The binder covered a patch of the hydrogenase maturation peptidase HycI, from Candidatus Thermoplasmatota, where two helical stretches and a loop brought aliphatic and aromatic side chains together with several charged and polar ones. The structures and binding effects described here, however plausible, were predictions and not measurements.

The target sequence: METLILCIGNREGDDGIGPYIAERFKNEPVQIPVIDCGTTPENYTGVIKRQRPKKLILIDAAEMNLSAGEIRIIPKEKIGTMHLSTHGIPLSVFIQYMEKEIPTIILIGIQPETMQGELSDAVKKSGEELIRLLQKKKIKQIPVF

The starting design, a 70-residue minibinder: LNKDKFEFILDLIRKGKIKKEDKPKYIEEIRENGSKGTKEERKEYLEEFEKAVKDDEPFRELVKELKRKL

Folding the sequences together gives this model.
């Protein structure tokens, strides 16, 4: 397996961008394996290890103090200080655990507009753009945060 | 009972990677996860948990608690 995508978040406001992307991938012509993790990616560590992806891509809403819908690749050294969607166990701890098994782990953050109500139009449109980049294998065009 | 979450936390415990100040959150995650599943599943994972924690407080106290709830 080349690439596995983990979508992270709660279905509340723009924290729902992860679940939204996971659902959208079911209907795309180019199929990349996706797991909708909710807020607990550690529940899927065994599934991930058995699939042995060369690349693990995590998608989450991330407070980056940017304009709504901005997409960034988040360097590992910044993850521990960021506000992310995971419940209880920090995403940084999860990533450190998976690094033993997975050669390449990339965190992609999307700047939320609102954490309440429905998914905002700005963040939804950014999620659609990210899906296109993933399907075309062009994630290197995403700026680093 | 989620087996992947349990193995994830056990690995952290075995390697001594849980800071003292973080132990309460991991205890709560273990308590929640360890209360689910069949009695046989809970017993099996409790045995693995007990082996992993050895003398590590407060995880030892959690082992005692979970044994009472089997």
């Amino acid at each position: 397996m080349e690439t596995l995508i983990l979508c992270i978040g709660n279905r509340e406001g723009d924290d729902g961008i992860g679940p939204y992307i996971a659902e959208r991938f079911k209907n795309e012509p180019v199929q990349i394996p996706v797991i909708d993790c909710g807020t607990t990616p550690e529940n899927y560590t065994g599934v991930i290890k058995r699939q042995r992806p060369k690349k693990l891509i995590l998608i989450d809403a991330a407070e980056m103090n940017l304009s709504a819908g901005e997409i960034r690749i988040i360097p590992k050294e910044k993850i521990g200080t960021m506000h992310l969607s995971t419940h209880g166990i920090p995403l940084s701890v999860f990533i450190q655990y998976m690094e033993k098994e997975i050669p390449t782990i990339i965190l992609i953050g999307i700047q939320p507009e609102t954490m309440q109500g429905e998914l905002s139009d700005a963040v939804k449109k950014s999620g659609e753009e990210l899906i296109r980049l993933l399907q075309k294998k062009k994630i290197k065009q995403i700026p680093v945060f | 009972l989620n087996k992947d979450k349990f193995e994830f936390i056990l690995d952290l415990i075995r390697k001594g990677k849980i800071k003292k100040e973080d132990k309460p959150k991991y205890i709560e995650e273990i308590r929640e996860n360890g209360s689910k599943g069949t009695k046989e599943e809970r017993k099996e994972y409790l045995e693995e948990f007990e082996k992993a924690v050895k003398d590590d407080e407060p995880f030892r106290e959690l082992v005692k608690e979970l044994k009472r709830k089997l």

The binder's first helix lay across the target from Glu42 and Asn43 to Tyr97 and Lys100, and its second helix met the target loop at Gly88 and Ile89. Each round mutated the best design so far.

Round 1 tried p.Leu1Gly at the binder's N-terminus, where leucine had no lasting contact with the target. The variant was predicted to associate less readily than the starting design. It could not be placed reliably, and the contacts offered no explanation.

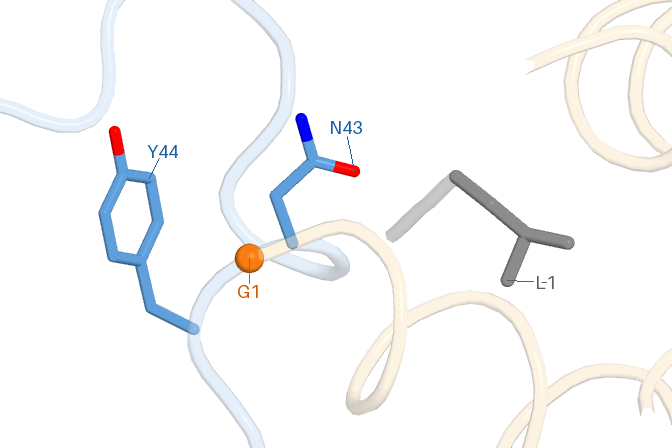
The p.Leu1Gly variant laid onto the earlier pose, with the old side chain gray, the new residue orange, and target Asn43 and Tyr44 blue. Throughout, dashed lines are the polar contacts of just the one model drawn; the text goes by what most predictions agree on, which may be fewer bonds.

Round 2 made p.Asp4Gln in the first helix. The aspartate had rested against target Asn43 and Thr45, hydrogen-bonding to the backbone of Gly46 and, through its own backbone, to Thr45. With glutamine, the binder was predicted to hold the target more loosely. No dependable pose emerged, but a longer, neutral side chain may have reached that backbone poorly.

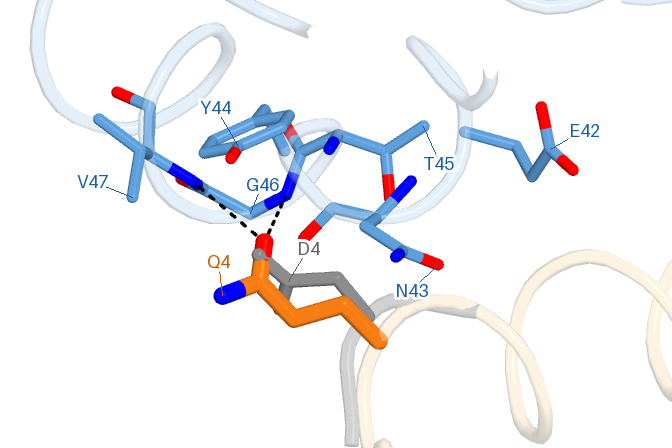
The p.Asp4Gln site beside target residues Glu42 to Val47.

Round 3 tested p.Phe8Arg, replacing a first-helix ring that sat among target Glu42, Ile89, Val93, Phe94 and Tyr97. Introducing arginine brought a steep decline in predicted binding. The complex was left uncertain; burying a charge among mostly hydrophobic neighbours was probably costly.

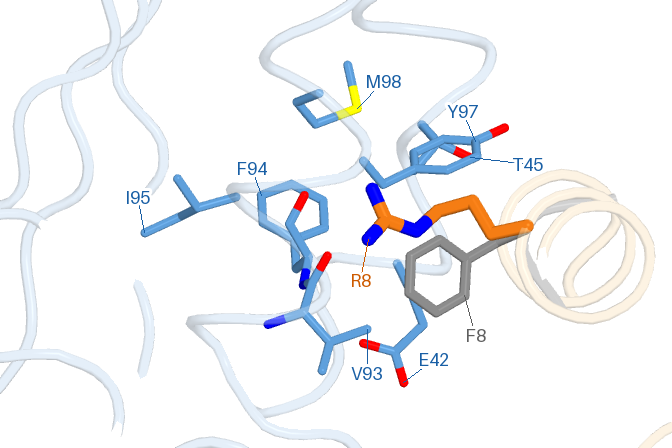
The p.Phe8Arg variant laid onto the earlier pose, near target Glu42, Val93, Phe94 and Tyr97.

Round 4, p.Phe8Tyr, added a hydroxyl to that same ring. Predicted binding afterwards was greatly reduced. Without a trustworthy pose, one could only suspect that the pocket accommodated a polar tip badly.

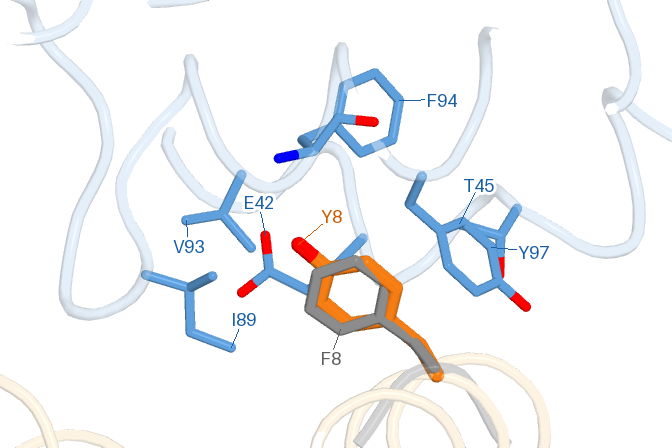
The p.Phe8Tyr site among target Ile89, Val93, Phe94 and Tyr97.

Round 5 applied p.Asp4Thr to the aspartate beside target Thr45 and Gly46. This variant was expected to associate far less readily than the starting design, which remained the best so far. Its placement was unresolved, though threonine plausibly could not reproduce the carboxylate's hydrogen bonding.

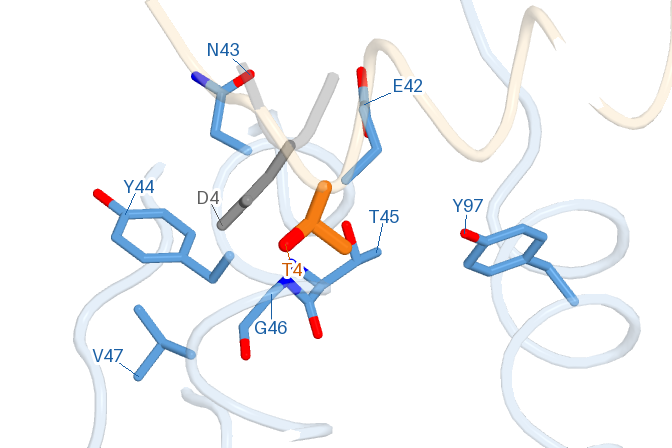
The p.Asp4Thr variant laid onto the earlier pose, near target Asn43, Thr45 and Gly46.

Round 6 combined p.Lys15Tyr + p.Lys25Ile. Binder Lys15 had sat near the like charge of target Lys100, while Lys25, on the second helix, touched target Gly88. The double mutant was predicted to bind much more tightly, and both mutations were carried forward. Tyr15 only grazed Lys100, and Ile25 kept the Gly88 contact. Binder Phe8 now reached target Thr45 and binder Asp11 hydrogen-bonded to target Tyr97, although the salt bridges from binder Lys5 to Glu42 and from Asp11 to Lys100 disappeared. Relief of charge repulsion may have helped, but neither mutation was tested alone.

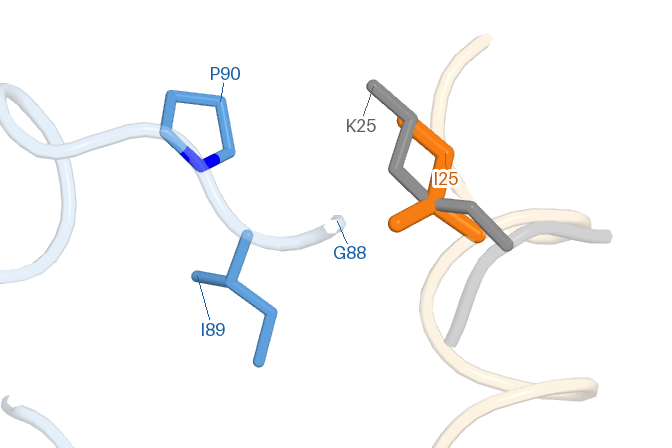
The p.Lys25Ile site beside target Gly88, Ile89 and Pro90.

Round 7 tried p.Phe6Arg at a first-helix position with no persistent target contact. The exchange gave a decline in predicted binding. Arginine did not engage the target either, so any cost presumably lay within the binder's own fold.

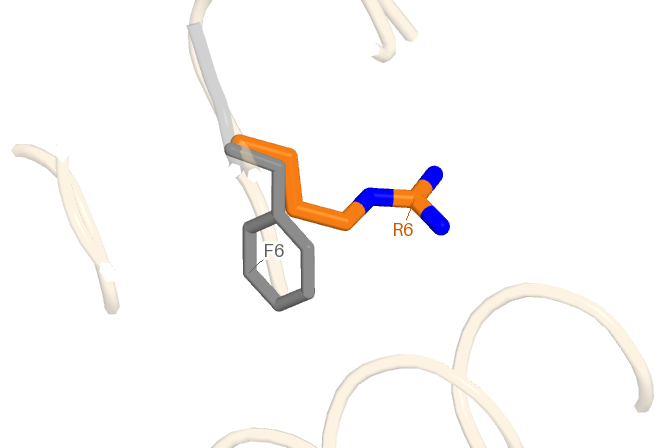
The p.Phe6Arg site, with no target residue close enough to draw.

Round 8 repeated p.Leu1Gly on the new background, again removing a leucine with no regular partner on the target. Computed binding after this mutation was sharply reduced. No reliable pose was found, and the interface did not account for the loss.

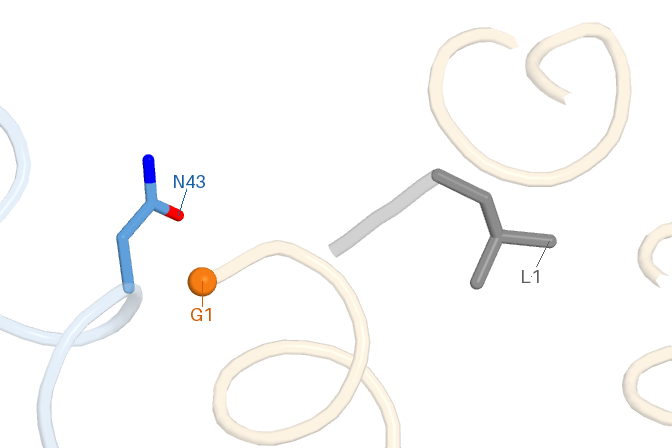
The p.Leu1Gly variant laid onto the earlier pose, near target Asn43.

Round 9 made p.Glu7Gln, neutralising a first-helix glutamate that just brushed target Tyr97. The variant was predicted to associate more readily and became the best design so far. Glutamine touched Tyr97 just as lightly, but the salt bridge between binder Lys5 and target Glu42 returned. The benefit seemed indirect, perhaps through the local balance of charge.

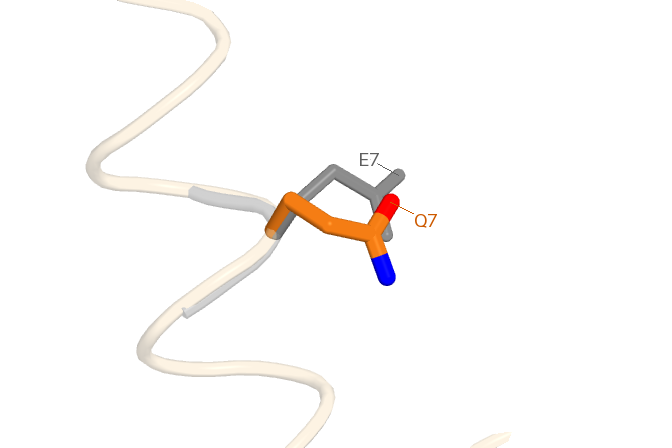
The p.Glu7Gln site, with no target residue within drawing distance.

Round 10 tested p.Phe8Met, where the ring now contacted target Glu42, Thr45, Ile89, Phe94 and Tyr97. With methionine, the modelled binder held on more loosely. The new side chain reached Val93 but gave up Thr45 and Ile89. Binder Asp4 also lost its packing against target Gly46 and its bond to Val47, and binder Glu29 left Ile89. A flexible hydrophobic chain apparently seated the helix less well than a flat ring.

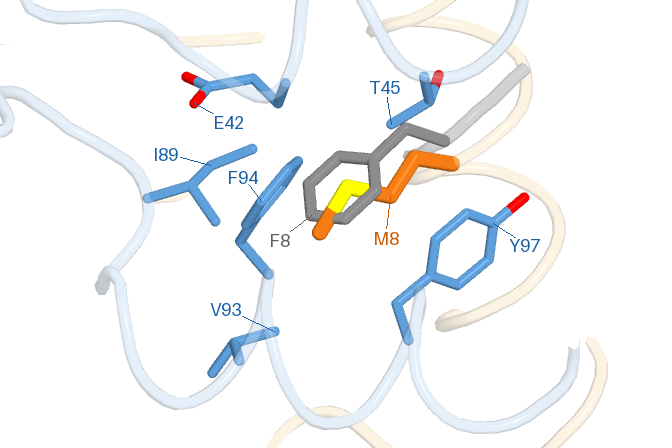
The p.Phe8Met site among target Glu42, Thr45, Ile89, Val93, Phe94 and Tyr97.

Round 11 paired p.Asp4Glu + p.Lys5Phe. The aspartate had hydrogen-bonded to the target backbone at Gly46 and Val47, and the lysine had paired with target Glu42. Introducing both produced a large drop in predicted binding, with no credible pose. An overlong acid or the missing salt bridge could each have contributed.

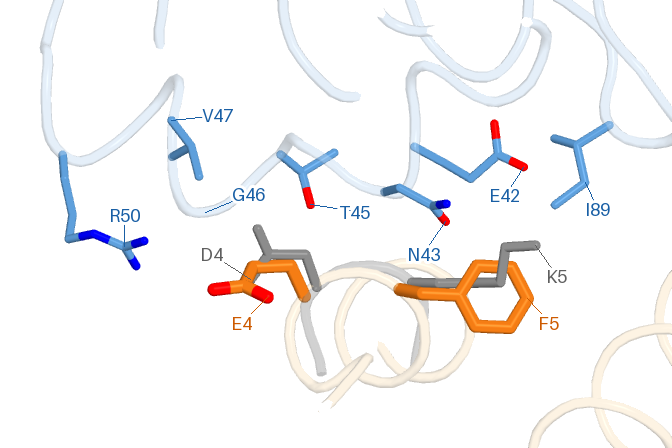
The p.Asp4Glu + p.Lys5Phe variant laid onto the earlier pose, near target Glu42, Gly46 and Val47.

Round 12 returned to p.Phe8Tyr, in the pocket lined by target Ile89, Phe94 and Tyr97. Predicted binding afterwards was much reduced. This time tyrosine could be placed, and it kept the ring's contacts while adding a hydrogen bond to the backbone of Phe94. That bond probably did not repay the cost of stripping water from the hydroxyl and fitting it in.

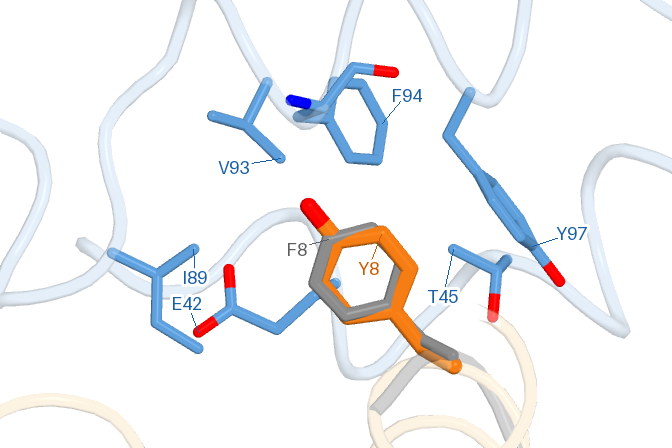
The p.Phe8Tyr site surrounded by target Thr45, Ile89, Phe94 and Tyr97.

Round 13 put a small polar residue in the same pocket with p.Phe8Ser. The variant was computed to associate far less readily than the best design so far. Its pose was indeterminate, but serine would likely have left the hydrophobic space unfilled.

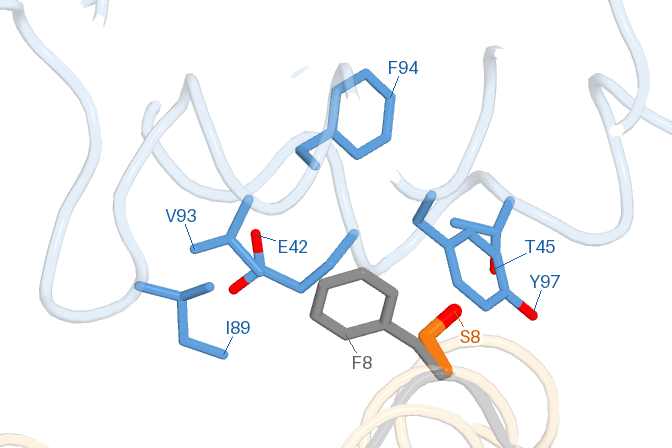
The p.Phe8Ser variant laid onto the earlier pose, near target Ile89, Phe94 and Tyr97.

Round 14 combined p.Lys17Met + p.Tyr26Phe. The lysine, in the loop after the first helix, had no stable target contact, and the second-helix tyrosine leaned on target Ile89. This binder was predicted to bind about as well as the best design so far and was not kept. Met17 reached target Gln96 and Lys100, and Phe26 stayed on Ile89. Binder Leu12 and Ile25 picked up target Tyr97 and Pro90, respectively, while binder Asn2 lost its hydrogen bond to target Asn43 and Lys5 lost its salt bridge. Gains and losses may have cancelled.

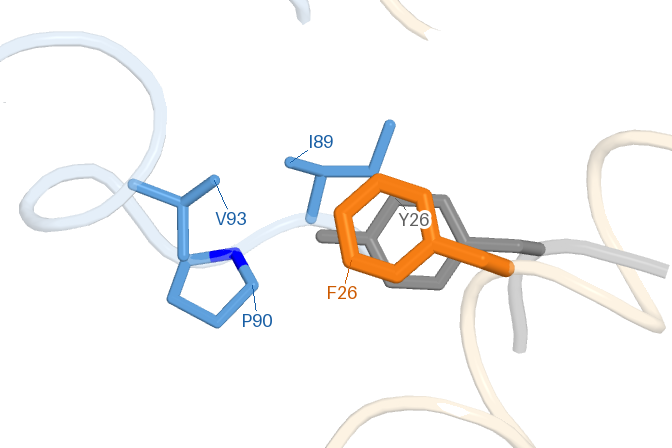
The p.Tyr26Phe site beside target Ile89, Pro90 and Val93.

Round 15 tried p.Phe8Val + p.Asp11Tyr, changing both the pocket ring and the first-helix aspartate bonded to target Tyr97. Together they brought a severe decline in predicted binding, and no convincing complex formed. Valine was probably too small, though its effect could not be separated from the tyrosine's.

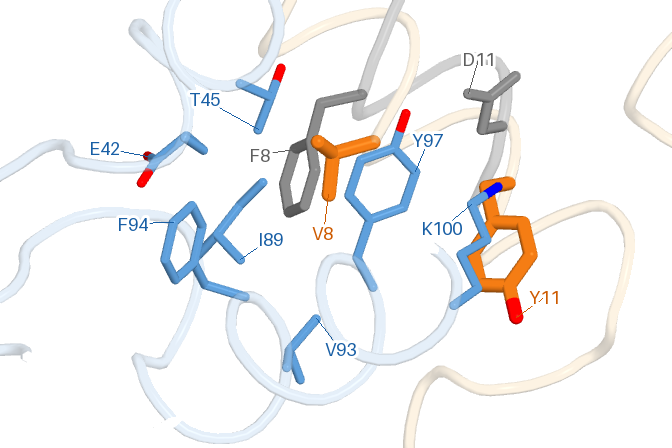
The p.Phe8Val + p.Asp11Tyr sites with target Ile89, Phe94, Tyr97 and Lys100.

Round 16 made p.Lys17Met alone, replacing the unengaged loop lysine. Predicted binding afterwards was improved, and the mutation was carried forward. Methionine lay against target Gln96 and Tyr97, binder Leu12 and Tyr15 also closed onto Tyr97, and binder Asp11 formed a salt bridge with target Lys49. Better enclosure of Tyr97 was the likely benefit, and the comparison suggested that p.Tyr26Phe had offset the gain in round 14.

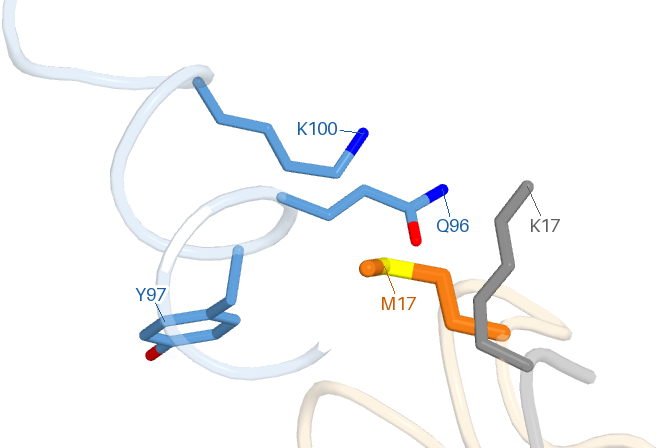
The p.Lys17Met site beside target Gln96, Tyr97 and Lys100.

Round 17 tested p.Asp4Ile, removing the aspartate that touched target Asn43 and hydrogen-bonded along Thr45 to Val47. The variant was predicted to associate far less readily. Isoleucine retained only the Asn43 contact. Binder Asn2 exchanged its packing and backbone bond to Asn43 for a different hydrogen bond to that residue, and binder Asp11 lost target Lys49. A hydrocarbon side chain cannot accept hydrogen bonds, which probably explained much of the loss.

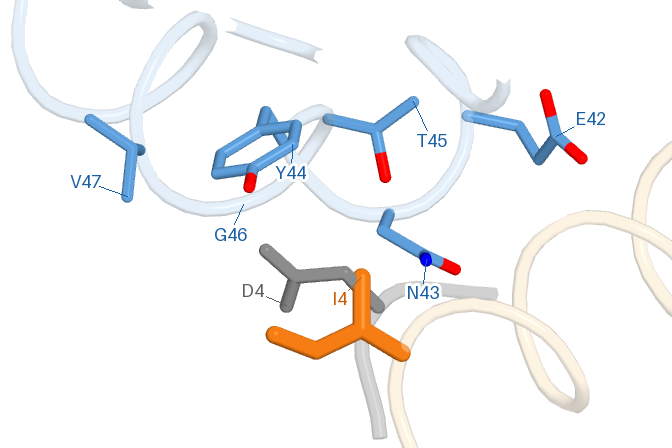
The p.Asp4Ile site beside target residues Glu42 to Val47.

Round 18 applied p.Asp4Val + p.Lys5Asn to that aspartate and the lysine paired with target Glu42. The resulting binder was expected to hold the target far more loosely. It could not be positioned with confidence, plausibly because both polar attachments had been disrupted at once.

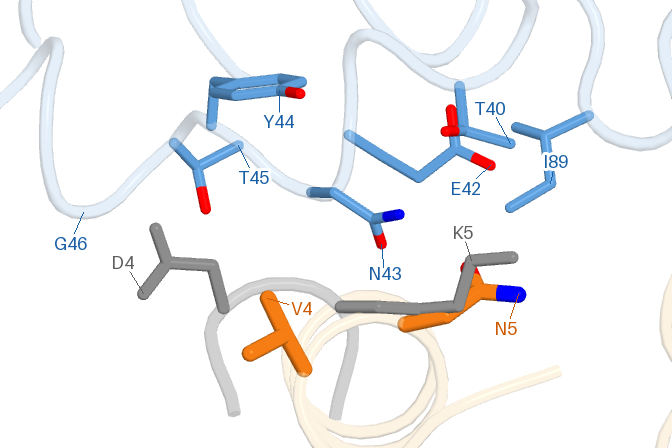
The p.Asp4Val + p.Lys5Asn sites with target Glu42, Asn43, Thr45 and Gly46.

Round 19 made p.Asp11Tyr alone, where aspartate bridged to target Lys49 and hydrogen-bonded to target Tyr97. Introducing tyrosine gave a large decline in predicted binding. The pose was uncertain, but the mutation removed a charge and may have crowded Tyr97.

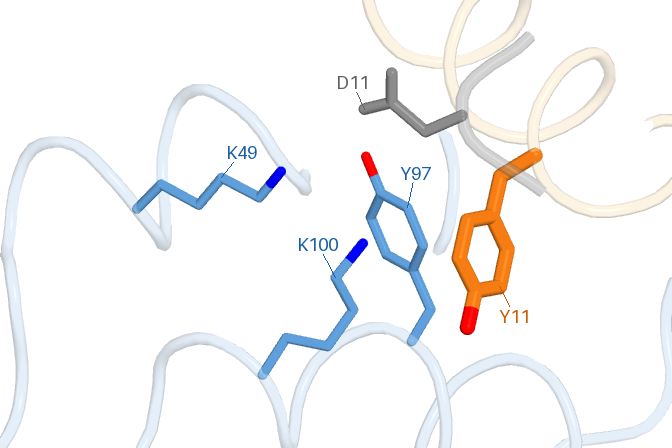
The p.Asp11Tyr site with target Lys49, Tyr97 and Lys100.

The best design overall came from round 16. It carried p.Glu7Gln + p.Lys15Tyr + p.Lys17Met + p.Lys25Ile, had a confidently modelled interface, and was predicted to bind far better than the start.

Its sequence: LNKDKFQFILDLIRYGMIKKEDKPIYIEEIRENGSKGTKEERKEYLEEFEKAVKDDEPFRELVKELKRKL

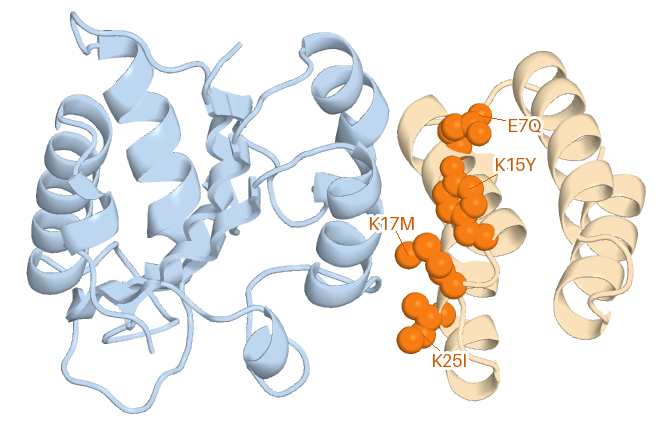
The whole final complex, with the target pale blue, the binder pale orange, and side chains differing from the start as orange spheres.

Taken together, the predictions favoured a binder anchored by three first-helix residues. Position 8 needed phenylalanine against target Ile89, Phe94 and Tyr97; methionine fell short, and tyrosine, serine and arginine fared far worse. Position 4 needed aspartate, whose short carboxylate seemed suited to the target backbone at Gly46 and Val47, where glutamine, threonine and isoleucine all lowered predicted binding. Position 11 favoured aspartate between target Lys49 and Tyr97, although only tyrosine was tried against it.

Around those anchors, the predictions preferred methionine at binder position 17 beside target Tyr97, glutamine at 7, and tyrosine at 15 together with isoleucine at 25 in place of lysines. They also argued for keeping binder Tyr26, and against treating binder Leu1 and Phe6 as dispensable merely because they lacked lasting contact with the target.